Interviewer: The target is a DRBM domain-containing protein from Erysiphe.

Target sequence: MAGKYEKKLDYLSLRQGWLQPMYVTKIKFSQYIVGVSYRGQSFISKEHPTHDLAREDAAFQAYKFYKS

Starting nanobody, numbered sequentially: QVQLVETGGGLVQAGGSLRLSCAASGRPISNYYIAWFRQAPGTEREFVALILPGGLTFYADSVKGRFVISRDNDKNMAYLQMNSLKSEDTAIYYCGAIRSPDGAFRLTAELFDYWGQGTQVTVSS

Designer: All structures here are computed, so every effect on binding is a prediction, not a measurement.

Interviewer: Is p.Gly103Pro deleterious to binding?

Designer: Yes, it is predicted to be. Binder Gly103, in CDR3, only grazes target Lys46, yet with proline the complex has no reliable placement. Proline restricts the backbone, so it may prevent a loop shape that glycine allows.

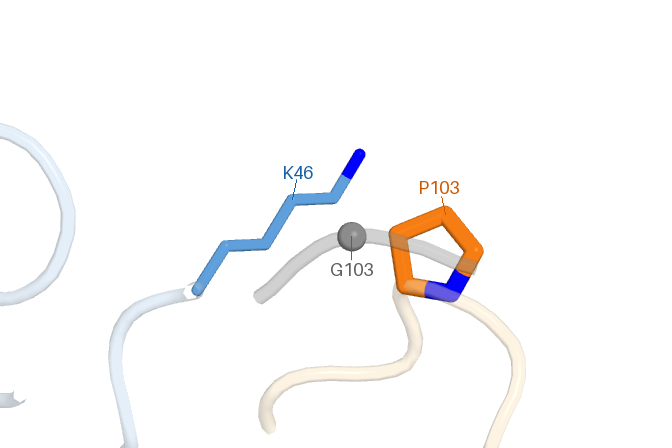
The p.Gly103Pro edit near Lys46, with the old side chain gray, the new one orange and target residues blue. These views use one predicted model apiece and draw its polar contacts as dashes; the text follows the consensus of the predictions, so the two can differ.

Interviewer: Where does p.Leu52Ile + p.Leu56Phe + p.Arg106Leu land relative to the reference?

Designer: Below it in the predictions, with no dependable binding arrangement. In the reference's CDR2, Leu52 brushes target Ile33, and Leu56 lies against target Lys26, Lys28 and Ile33. In CDR3, Arg106 hydrogen-bonds to target Gln41 and rests on Phe43 and Phe65. Leucine cannot make that bond, but the CDR2 changes in shape and bulk could also be responsible.

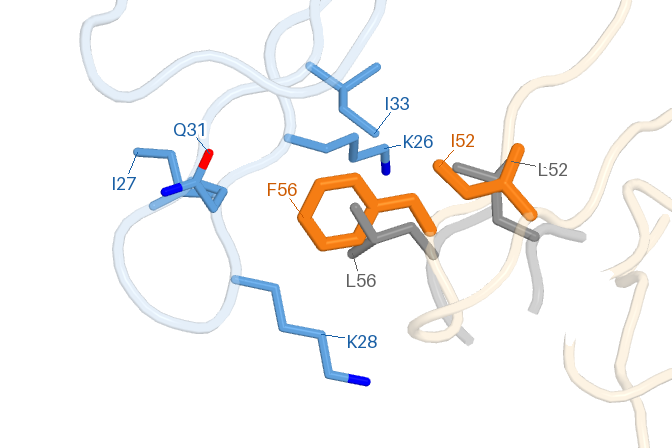
The p.Leu56Phe and p.Leu52Ile edits with target Lys26, Ile27, Lys28, Gln31 and Ile33.

Interviewer: Which way does p.Leu56Asn + p.Ala109Pro shift affinity?

Designer: Upward; predicted affinity rises, and this becomes the reference. Binder Asn56 keeps the contact with target Lys26 but gives up Lys28 and Ile33. CDR3 position 109 makes no lasting contact before or after. A polar residue may suit the lysine-flanked surface, or proline may steady the loop; the effects cannot be separated.

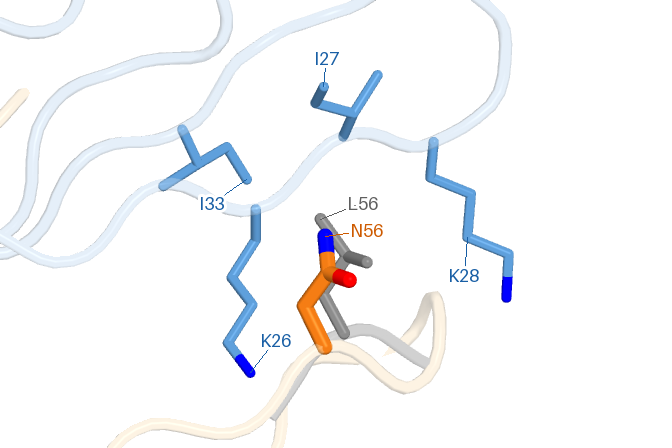
The p.Leu56Asn edit with target Lys26, Ile27, Lys28 and Ile33.

Interviewer: Does p.Gly103Ala + p.Arg106Leu give the target a stronger partner?

Designer: No, a much weaker one is predicted, and its position on the target is uncertain. Alanine adds a methyl group where glycine skims target Lys46, while leucine removes the charged, hydrogen-bonding tip that reaches target Gln41. Both positions have appeared in unfavorable variants already, so either edit could matter.

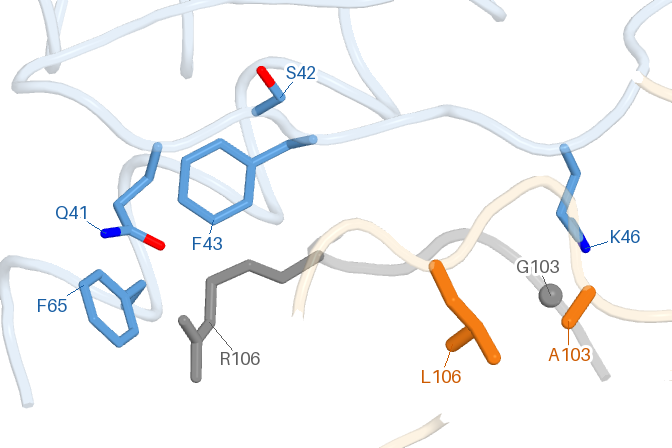
The p.Arg106Leu and p.Gly103Ala edits laid onto the earlier design's pose, with target Gln41, Ser42, Phe43, Lys46 and Phe65.

Interviewer: Is p.Leu107Val harmful to binding?

Designer: No, it is predicted to be highly advantageous, and it becomes the reference. Both residues at this CDR3 position form a backbone-to-backbone hydrogen bond with target Ser42 and nestle against Ser42 and Ile44, so the contacts alone do not explain the gain. Valine branches close to the backbone and favors an extended shape, which plausibly helps the loop pair with this target strand.

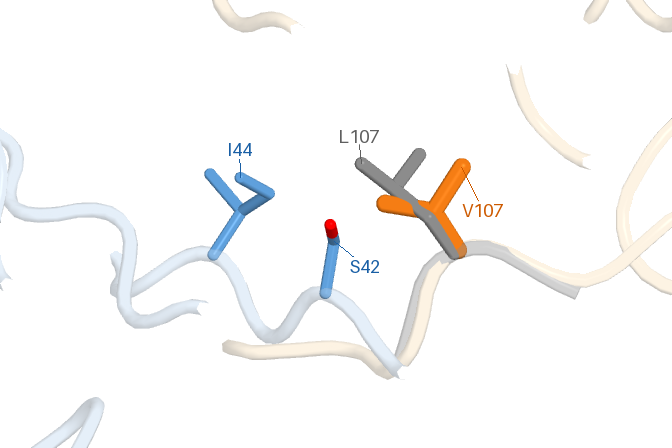
The p.Leu107Val edit with target Ser42 and Ile44.

Interviewer: How does p.Gly54Ile + p.Arg106Ser compare with the reference?

Designer: It lands far below, with no settled complex predicted. The backbone of binder Gly54 hydrogen-bonds to target Lys28, and bulky isoleucine might distort that part of CDR2. Serine at 106 is probably too short to span target Gln41, Phe43 and Phe65 as arginine does. This variant cannot divide the blame.

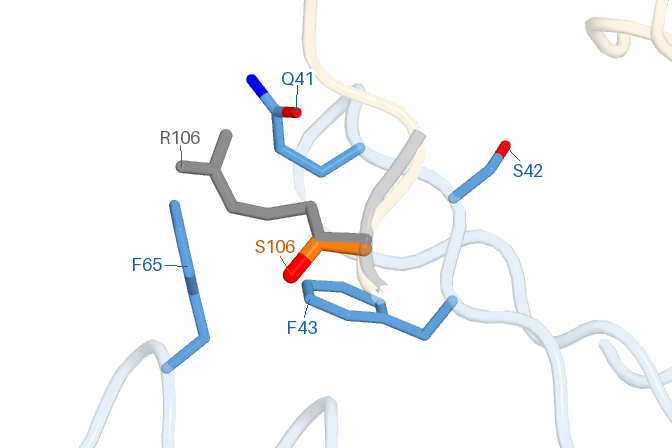
The p.Arg106Ser edit with target Gln41, Ser42, Phe43 and Phe65.

Interviewer: In which direction does p.Tyr59Gln + p.Val107Pro move affinity?

Designer: Sharply downward, by prediction, and the binding arrangement becomes unclear. Binder Tyr59, in CDR2, has only a glancing contact with target Ser37, whereas Val107 pairs its backbone with target Ser42. Proline lacks the amide hydrogen used in strand pairing, making it a natural suspect, though the loss of tyrosine may contribute.

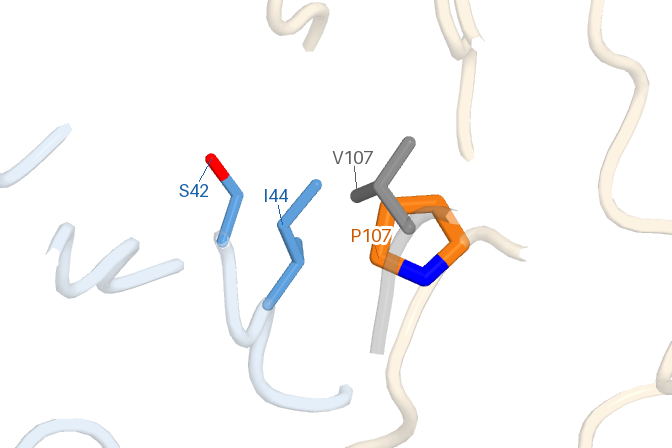
The p.Val107Pro edit with target Ser42 and Ile44.

Interviewer: Would p.Asn56Leu + p.Arg106Asn make a stronger partner?

Designer: No, it is expected to be far weaker, with no trustworthy placement. Binder position 56, beside target Lys26, returns to the leucine that the starting design accommodates, which points suspicion toward 106. Asparagine can hydrogen-bond, but it lacks arginine's charge and the reach to lie across the two target phenylalanines.

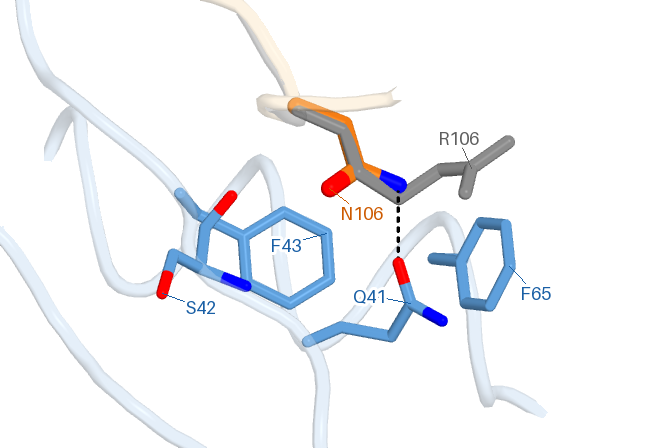
The p.Arg106Asn edit with target Gln41, Ser42, Phe43 and Phe65.

Interviewer: Is p.Phe105Ser deleterious?

Designer: Yes, severely so in the prediction, which no longer settles on a complex. Binder Phe105, in CDR3, both leans on target Ile44 and forms a backbone-to-backbone hydrogen bond with it. Serine could in principle keep that bond, so the loss suggests that the ring matters, covering the hydrophobic isoleucine or supporting the loop.

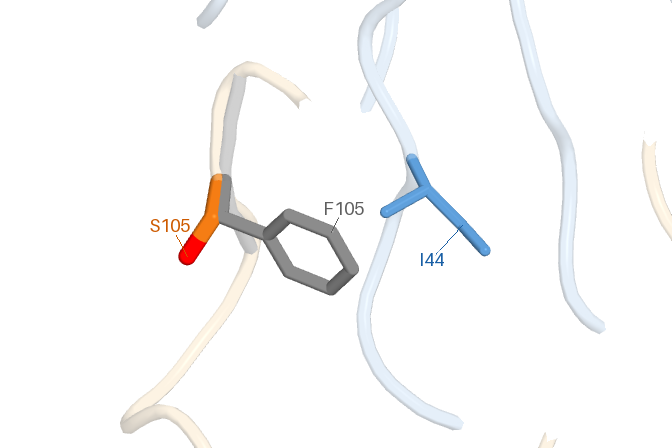
The p.Phe105Ser edit with target Ile44.

Interviewer: Where does p.Asn56Ser + p.Thr108Ser + p.Asp113Ser land?

Designer: Above the reference in predicted binding, so all three edits carry forward. Binder Ser56 sits against target Lys26, as asparagine does, while CDR3 positions 108 and 113 have no persistent target contact either way. The contacts do not account for the gain, but a small polar residue appears to be enough at 56.

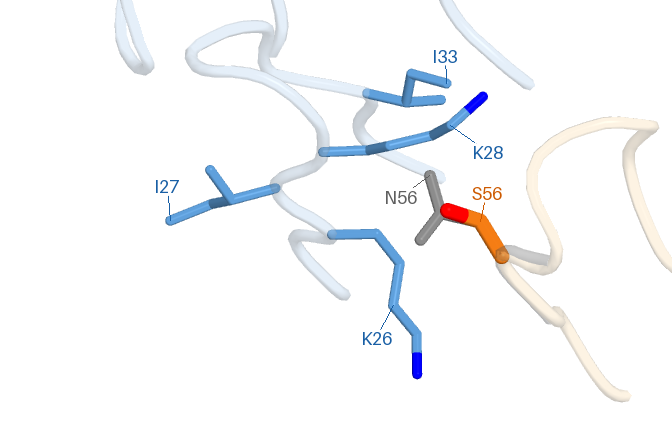
The p.Asn56Ser edit with target Lys26, Ile27, Lys28 and Ile33.

Interviewer: Which way does affinity go with p.Ser56Asn + p.Arg106Gly?

Designer: Steeply downward in the prediction, with no clear docking position. Asparagine at binder position 56 fits beside target Lys26 in earlier references, so it seems the lesser suspect. Glycine at 106 removes the entire side chain that meets target Gln41, Phe43 and Phe65, and may also loosen CDR3.

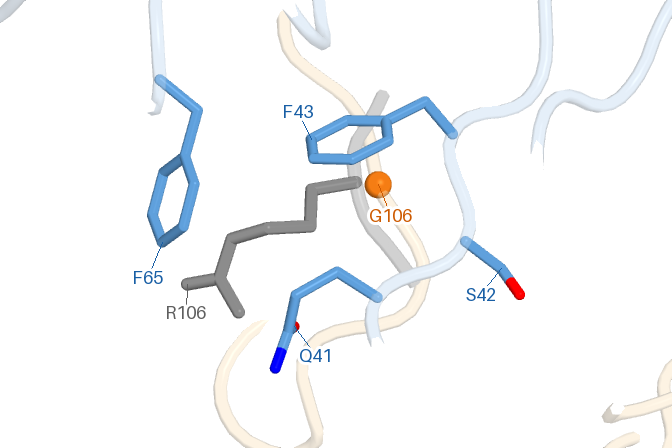
The p.Arg106Gly edit laid onto the earlier design's pose, with target Gln41, Ser42, Phe43 and Phe65.

Interviewer: Does p.Arg106Ser alone give the target a stronger partner?

Designer: No, a far weaker one is predicted, again without a credible complex. This isolates binder position 106: replacing arginine with serine is enough to cause the loss. Arginine can hydrogen-bond to target Gln41 while laying its long chain and flat, charged tip against Phe43 on the strand and Phe65 on a helix. Leucine, asparagine, serine and glycine all lack that combination, which may explain why every variant carrying them here fares poorly.

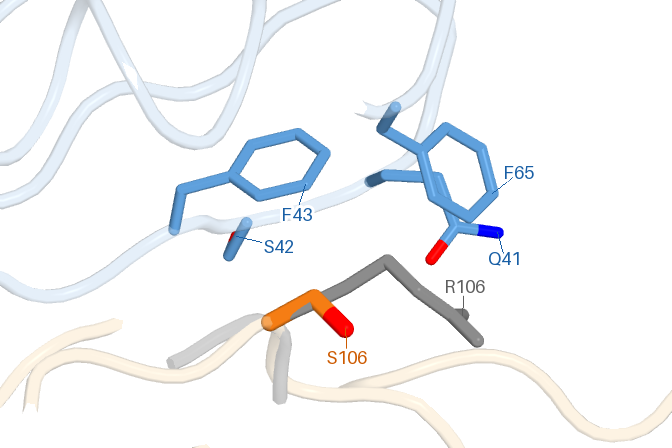
The p.Arg106Ser edit with target Gln41, Ser42, Phe43 and Phe65.

Interviewer: Does p.Phe58Tyr hurt binding?

Designer: Yes, the predicted penalty is large, and the placement becomes unreliable. Binder Phe58, in CDR2, fits among target Lys26, Ile33, Gly35 and Ile44, where the glycine leaves room for a ring on the sheet. Tyrosine adds only a hydroxyl, but that group may be crowded or buried without a hydrogen-bond partner.

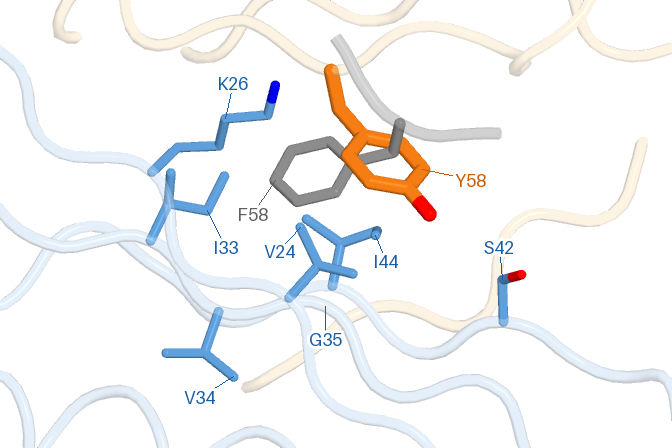
The p.Phe58Tyr edit with target Val24, Lys26, Ile33, Val34, Gly35, Ser42 and Ile44.

Interviewer: Where does p.Asn31Ser + p.Val107Leu + p.Glu110Arg stand against the reference?

Designer: Below it in predicted binding. Binder Leu107 retains the backbone bond to target Ser42 and the contacts with Ser42 and Ile44. Positions 31 in CDR1 and 110 in CDR3 have no regular target contact before or after, but binder framework residue Asp61 loses its hydrogen bond to target Ser37. The drop agrees with the earlier preference for valine, although the other edits, including a charge reversal, may contribute.

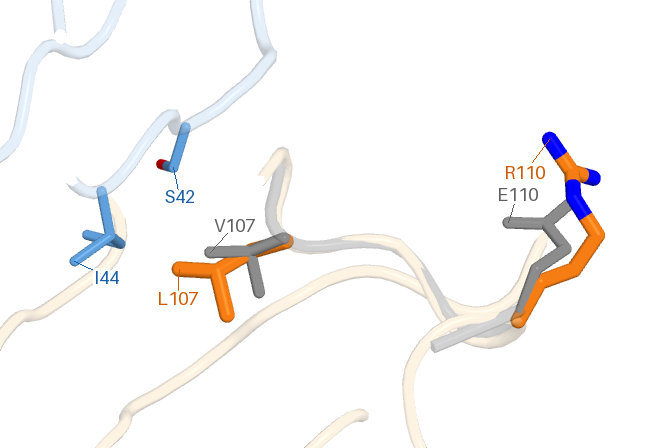
The p.Val107Leu and p.Glu110Arg edits with target Ser42 and Ile44.

Interviewer: In which direction does p.Thr57Ser shift affinity?

Designer: Neither; predicted affinity is about unchanged, and the reference stays. Threonine and serine at this CDR2 position both just brush target Lys26, so threonine's extra methyl group seems to add little.

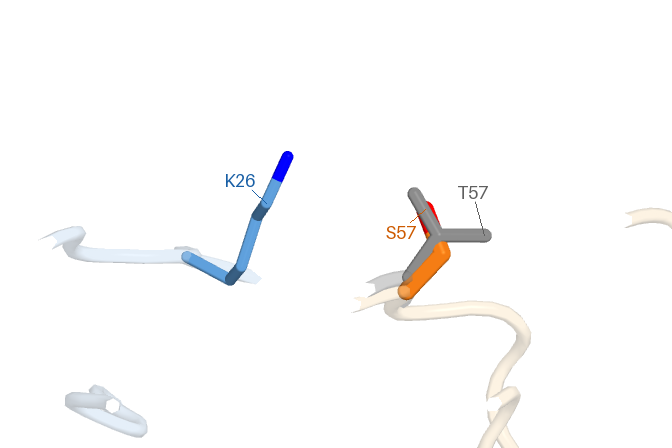
The p.Thr57Ser edit with target Lys26.

Interviewer: Does p.Thr57Ser + p.Asp102Ser offer the target a stronger partner?

Designer: No, a roughly equivalent one is predicted, so neither edit is kept. Binder Ser57 again grazes target Lys26, and CDR3 position 102 makes no sustained contact as aspartate or serine. Its negative charge appears dispensable here.

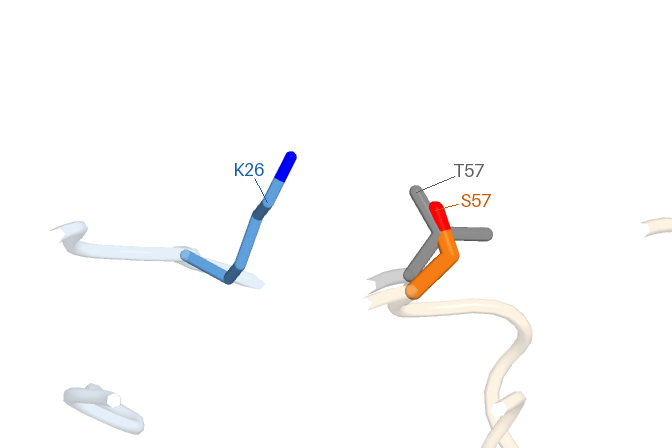
The p.Thr57Ser edit with target Lys26.

Interviewer: Which design comes out best overall?

Designer: The one carrying p.Leu56Ser + p.Leu107Val + p.Thr108Ser + p.Ala109Pro + p.Asp113Ser. It is predicted to bind far better than the start, with a confidently modeled interface.

Final sequence: QVQLVETGGGLVQAGGSLRLSCAASGRPISNYYIAWFRQAPGTEREFVALILPGGSTFYADSVKGRFVISRDNDKNMAYLQMNSLKSEDTAIYYCGAIRSPDGAFRVSPELFSYWGQGTQVTVSS

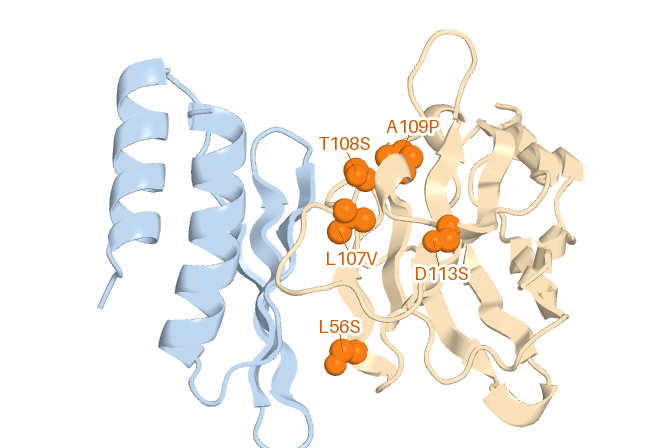
The whole final complex, with the target pale blue, the binder pale orange and side chains that differ from the start as orange spheres.

Interviewer: What does this target want from a binder?

Designer: The predictions favor a CDR3 that pairs with the target strand from Gln41 to Ile44. That means phenylalanine at binder position 105 against target Ile44, arginine at 106 reaching target Gln41, Phe43 and Phe65, and valine in preference to leucine at 107, bonded through its backbone to target Ser42. Alongside them, binder Ala104 meets target Ser45 and Gln61.

In CDR2, they favor phenylalanine at 58 over target Gly35 and the neighboring isoleucines. A small polar residue at 56 is compatible with target Lys26, though its benefit is never isolated. Binder Phe47, Leu50 and Leu52 add packing against target Ser42, Ile44 and Ile33 respectively, and binder Asp61 hydrogen-bonds to target Ser37.

The predictions argue against shortening binder Arg106, replacing the ring at 105 with serine, adding a hydroxyl at 58 or putting proline at 103. Proline at 107 and bulk at 54 also look risky, though each appears only alongside another edit. Positions 57 and 102 accept serine with little predicted effect.